# Tuning a minibinder against a bacterial thiamine-binding domain protein

The target is a bacterial protein containing a thiamine-binding protein domain. Its binding site combines a beta sheet with a neighboring helix.

Target sequence: MLFSLAMFPVGGGDSLVEPVSEVIDEIDRSGLPYEVTGMDTVIEGEWDEVMPVIKRAEERLRQKHDRVYMLLAVDDHKGATNRLNQAVRDVEKRLGKPVSR

Starting minibinder, 77 residues: MSILARAMDEIMDLFRSDAPPIDSLRVGDHTFDAYRVEDYIVLSGDGRGLTFDEIREVIERAMDEYEVDVVILVVDR

Predicted starting complex, target first:
């Protein structure tokens, strides 16, 4: 399942670099597979894995801001996987064994 | 490319145009306007006091009711 998140404070002035960096830091600390884009961050996981991460990221922003905007896209296509792991899985399928070191 | 990145221009145009929603959904004390954008559903509403369990519930209901694999929730909290 893929979650695309954009979250930022309401009326936070001219720069969003710090708030966006704080959200990305929480996602990075989660250990979940993720990719930062120019507009949002894509996270692979299940509901129970991803929701606590988003909750912690929001709590961190609320320490400095009263309100936040949240845009959350959920993509639940059958067989959908994180593109970050797709190349490894494709190689494993071709070799007929797990790719490891 | 993320779904948000693909849909962002269409979502912004939707809210600027004052187009009416196709439906509304209620979870707990919250009501969300539902909009169809291509293959997606966009849910918009006031997110104050909305729990993360309610977020999951409204998204899953929209997927089932409107037969879509992608839902975009837009809230202020």

The binder's fourth strand pairs, backbone to backbone, with the target stretch from V68 to D76. Its first helix covers target M39 and L71, while its second lies against the target helix bearing W47, I54 and K55.

All structures and binding effects here are computational predictions, with no experimental measurements behind them. Each round mutates the best design so far, the incumbent, and is compared with it.

## Round 1: D69R, I72E, L73F

Binder D69 and L73 form backbone hydrogen bonds with target D76 and L72, and I72 rests on target A73. Together, the mutations are predicted to impair binding.

R69 adds a salt bridge to target D75, F73 packs against target L72, and the backbone bonds survive. The cost may come from placing E72's charge against nonpolar target A73. The starting design stays.

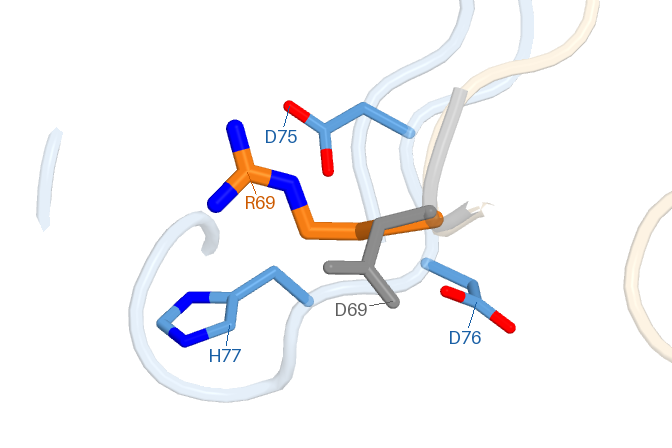
Binder D69R near target D75, D76 and H77, with the old side chain gray, the new one orange and target residues blue. These views use one predicted model apiece and draw its polar contacts as dashes; the description keeps to bonds found in a majority of the models.

## Round 2: E10P, V70T

Binder E10, in the first helix, has no steady target contact, while V70 leans on target D75. Predicted binding is essentially unchanged.

P10 also stays clear of the target. Threonine is about valine's size, and T70 hydrogen-bonds to target D75, perhaps an even trade for the packing. Neither mutation is kept.

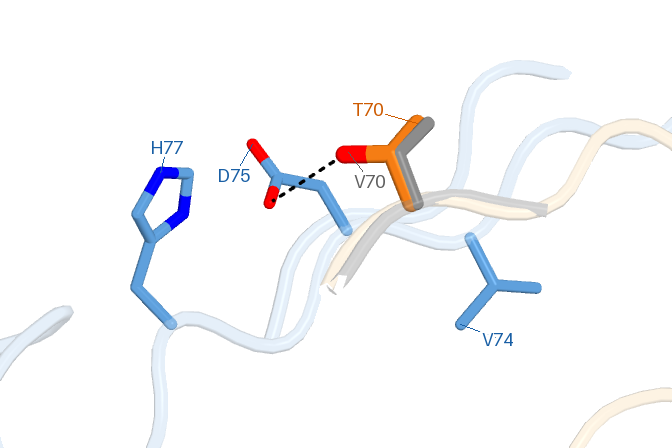
Binder V70T with target V74, D75 and H77.

## Round 3: L4Y, D76F

Binder L4 nestles among target S4, L5, D40, L71 and A73. Binder D76 forms a salt bridge with target R67 and touches Y69. The pair is predicted to diminish binding.

Y4 reaches target A6 but leaves L5 and A73. F76 packs on target V10, R67 and Y69, giving up the salt bridge. Either ring may suit its surroundings less well than the smaller original, and both are dropped.

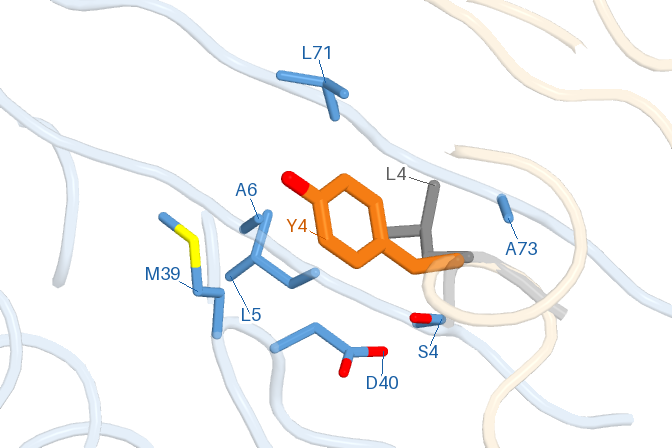
Binder L4Y amid target S4, L5, A6, M39, D40, L71 and A73.

## Round 4: I3N, F52Q, V71M

Binder I3 touches target D75, F52 lies on target I54 and K55, and V71 pairs its backbone with target V74. This combination is predicted to impair binding.

N3 loses steady contact, while M71 keeps the strand pairing. Q52 hydrogen-bonds to the backbone of target M51 but lets go of I54. Reduced nonpolar coverage is a plausible cause, and the incumbent stands.

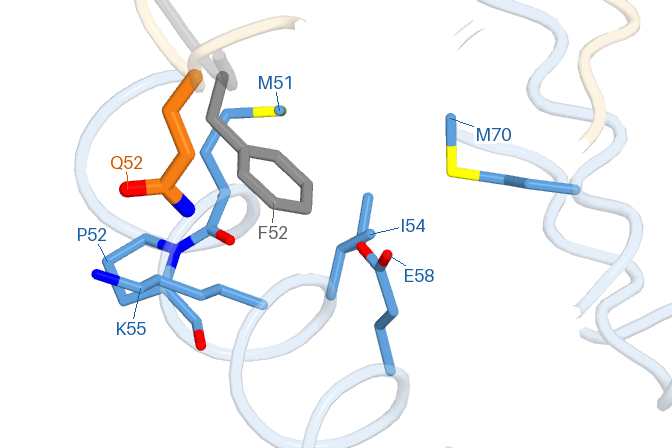
Binder F52Q beside target M51, I54, K55, E58 and M70.

## Round 5: F52Y, D69S

Binder F52 again starts on target I54 and K55, and loop residue D69 meets target D76 and H77. The mutations are predicted to boost binding.

Y52 retains the ring's contacts, extends to target M51 and M70, and hydrogen-bonds to E58. Tyrosine seems well matched to a greasy patch with an acidic rim. S69 keeps the old contacts, though removing a negative charge near target D75 and D76 could also help. Both mutations enter the new incumbent.

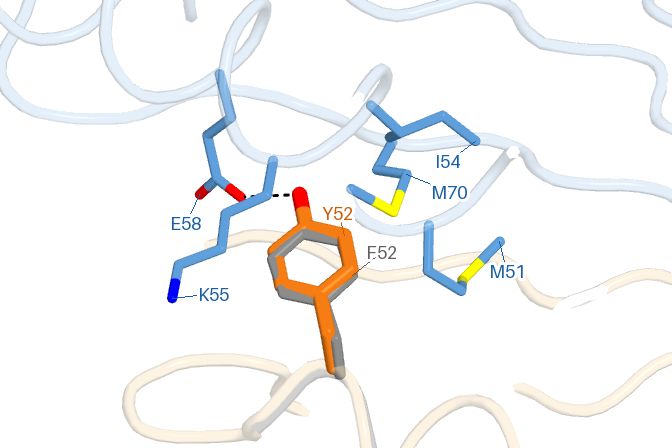
Binder F52Y with target M51, I54, K55, E58 and M70.

## Round 6: S24R, Y52W, R56E

Binder S24 is away from the interface, Y52 hydrogen-bonds to target E58, and R56 lies on target W47 while forming a salt bridge with D48. The trio is predicted to diminish binding.

R24 makes no steady contact. W52 covers the same patch without the hydrogen bond. E56 bonds to target W47 but loses the salt bridge, and binder E60 disengages from W47. Placing an acid near target D48 probably contributes. Nothing carries forward.

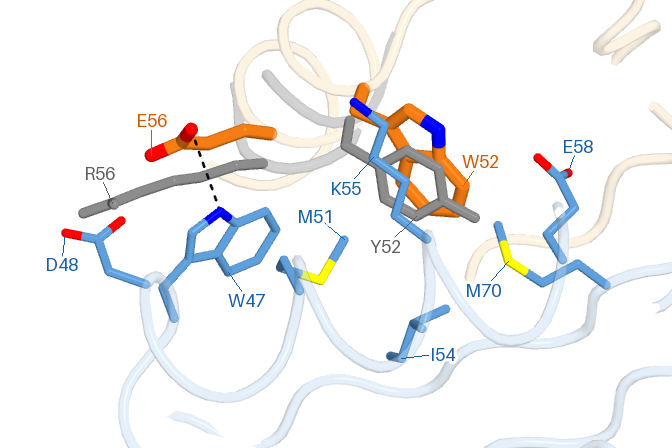
Binder Y52W and R56E facing target W47, D48, M51, I54, K55, E58 and M70.

## Round 7: I59K, L73E, D76G

Binder I59 sits against target W47 and V74, L73 pairs with target L72, and D76 engages target R67 and Y69. These changes are predicted to impair binding severely.

No reliable bound arrangement emerges, so new contacts cannot be read. Charges in nonpolar surroundings and a flexible glycine in the strand are all plausible liabilities. The incumbent remains.

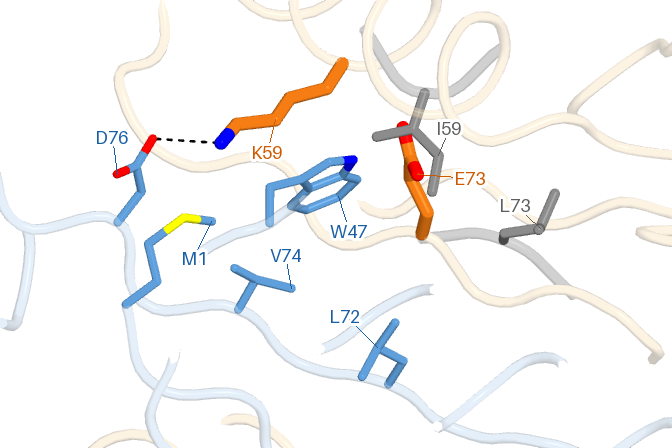
Binder I59K and L73E near target W47, L72, V74 and D76.

## Round 8: L4I, L73H

In the incumbent, binder L4 contacts target S4, D40 and L71, and L73 shares backbone bonding with target L72. The pair is predicted to diminish binding sharply.

I4 adds contacts with target A6 and A73, but the strand pairing shifts. Binder I72 now pairs with target L72, H73 meets target Y69 and L71, and binder S69 loses its partners. This slipped register may explain the loss, and the variant is discarded.

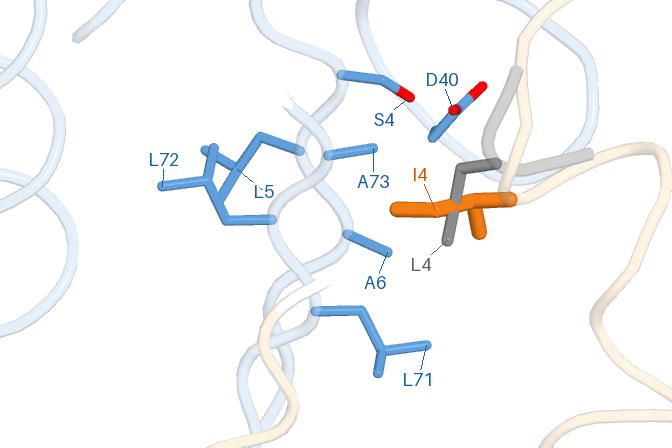
Binder L4I among target S4, L5, A6, D40, L71, L72 and A73.

## Round 9: S2E, V74E, R77L

Binder S2 hydrogen-bonds to target D40, and V74 rests on target L71. The terminal R77 forms a salt bridge with target E58 and packs against M70. The set is predicted to impair binding greatly.

E2 loses steady contact, possibly repelled by target D40. E74 bonds to target Y69 but brings charge against L71. L77 preserves the backbone bonds without the salt bridge. Each looks like a chemical mismatch, and none is retained.

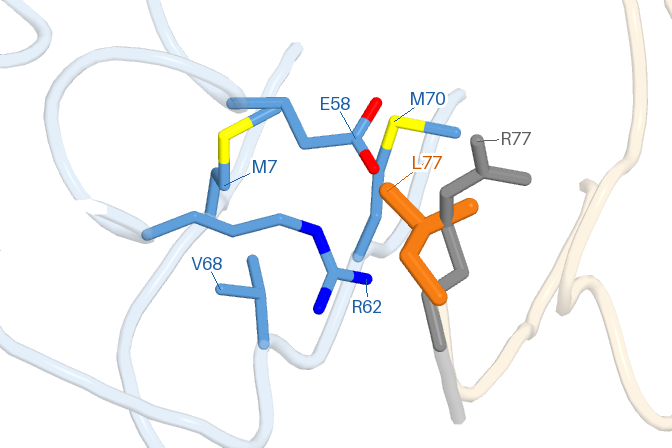
Binder R77L with target M7, E58, R62, V68 and M70.

## Round 10: R56L, M63N

Binder R56 engages target W47 and D48, while M63, farther along the helix, packs against target V74 and D76. The mutations are predicted to diminish binding substantially.

L56 still touches target W47 but cannot form the salt bridge. The shorter, polar N63 only grazes target D76, and binder E60 loses hold of W47. The second helix appears to loosen at both positions, and the incumbent is unchanged.

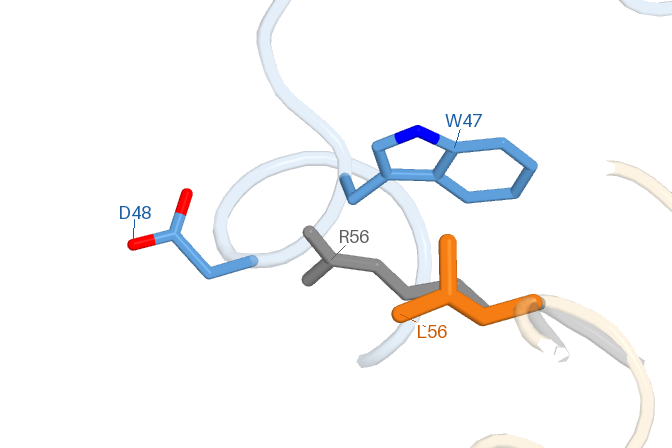
Binder R56L beside target W47 and D48.

## Round 11: L4F, R56K, V70I

Binder L4 touches target S4, D40 and L71, R56 spans target W47 and D48, and V70 meets target D75. The combination is predicted to impair binding.

F4 and I70 contact more of the target, yet binder A5 loses target M39 and binder M8 loses target L71, as if the ring displaces the first helix. K56 keeps its charge but misses the salt bridge, suggesting that arginine's reach matters. All three are dropped.

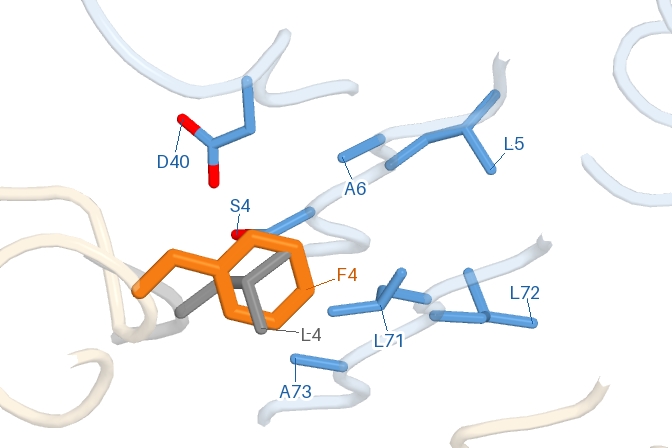
Binder L4F amid target S4, L5, A6, D40, L71, L72 and A73.

## Round 12: L4K, L73E, V74F

Binder L4 and V74 both lie against target L71, and L73 pairs with target L72. The changes are predicted to diminish binding drastically.

The complex cannot be modelled with confidence. L73E also appeared in round 7, making it a suspect, although lysine's charge or phenylalanine's bulk near target L71 could be disruptive too. The incumbent holds.

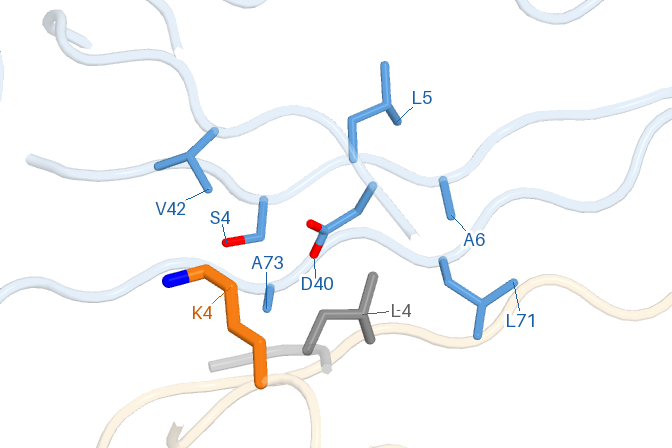
Binder L4K, with the variant laid onto the earlier design's pose, near target S4, L5, A6, D40, V42, L71 and A73.

## Round 13: D9P, D29R, D76S

Binder D9, in the first helix, and D29, in a loop, have no steady target contacts. Binder D76 makes its salt bridge to target R67 and touches Y69. Together, the mutations are predicted to improve binding.

S76 hydrogen-bonds to target R67 and still touches Y69, while P9 and R29 remain off the interface. The contacts do not readily explain the gain. Shedding three acidic side chains might suit a site rich in aspartates, but no single mutation can be credited. All three join the incumbent.

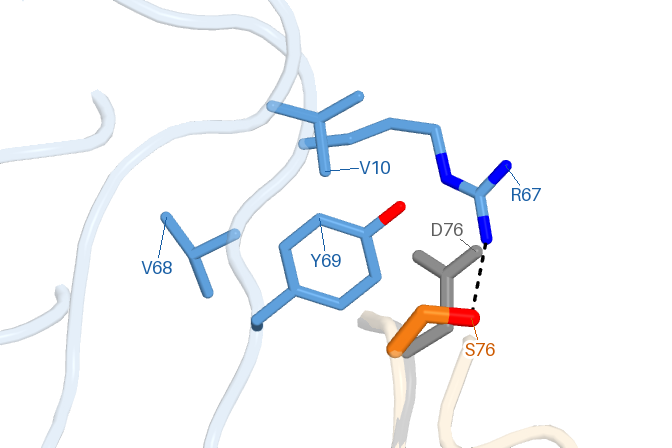
Binder D76S with target V10, R67, V68 and Y69.

## Round 14: Y52N, E60Q

Binder Y52 covers target M51, I54, K55 and M70 and bonds to E58, while E60 hydrogen-bonds to target W47. The pair is predicted to impair binding heavily.

N52 contacts only target M51, and Q60 scarcely reaches W47. As in round 4, a polar amide seems a poor replacement for the ring, though the lost bond to W47 may share the blame. Neither is kept.

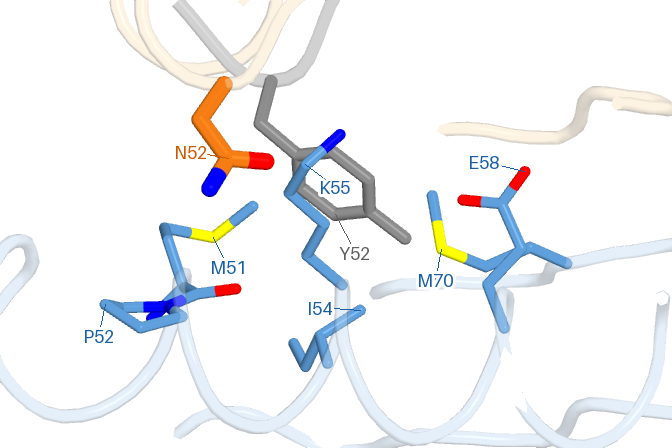
Binder Y52N beside target M51, I54, K55, E58 and M70.

## Round 15: L73M, R77Y

Binder L73 pairs with target L72, and R77 ends the strand with its salt bridge to target E58. The mutations are predicted to diminish binding by a wide margin.

M73 maintains the pairing. Y77 packs against target E58, R62 and M70 without a salt bridge, and binder Y52 loses target I54, E58 and M70. The new ring may crowd Y52 out of their shared patch. The incumbent survives.

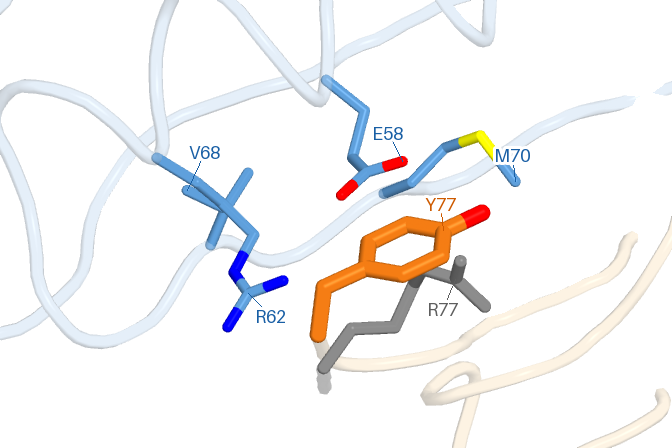
Binder R77Y with target E58, R62, V68 and M70.

## Round 16: E65R, V70T

Binder E65, in the second helix, has no steady target contact, and V70 rests on target D75. Predicted binding stays about level.

R65 remains off the interface, and T70 again hydrogen-bonds to target D75. Echoing round 2, this position appears to accept either valine or threonine. Neither mutation is adopted.

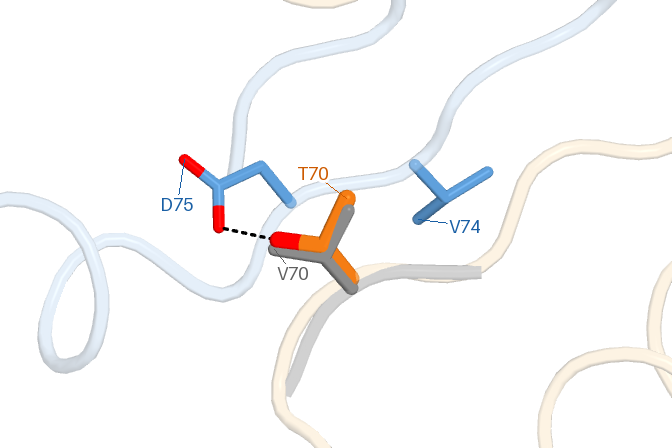
Binder V70T near target V74 and D75.

## What this target wants

The best design comes from round 13. It carries D9P, D29R, F52Y, D69S and D76S, and is predicted to bind far better than the start, with a confidently modelled interface.

Final sequence: MSILARAMPEIMDLFRSDAPPIDSLRVGRHTFDAYRVEDYIVLSGDGRGLTYDEIREVIERAMDEYEVSVVILVVSR

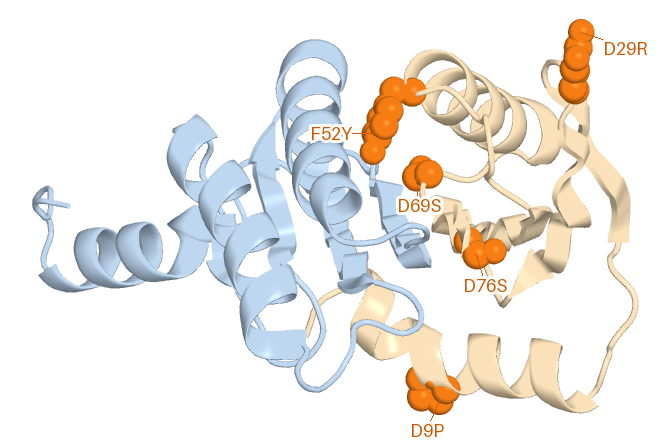
The final complex, with the target pale blue, the binder pale orange and side chains that differ from the start as orange spheres.

Because mutations came in groups, preferences at individual positions are inferences. The predictions favor a binder strand that stays in register along target V68 to D76, with nonpolar I72, L73 and V74 at its center. Serine is accommodated at binder positions 69 and 76, and either valine or threonine at 70.

On the binder's helices, they favor leucine at 4, tyrosine at 52 to cover the patch around target I54 and reach E58, and nonpolar I59 and M63 against target V74. The favored polar anchors are binder S2 at target D40, R56 at D48, E60 at W47 and R77 at E58.

The predictions argue against charges in the strand's center, bulky rings at binder position 4, amides at 52, and replacing either anchoring arginine. Extra contacts alone do not promise better predicted binding, especially when the strand slips or neighboring residues lose their grip.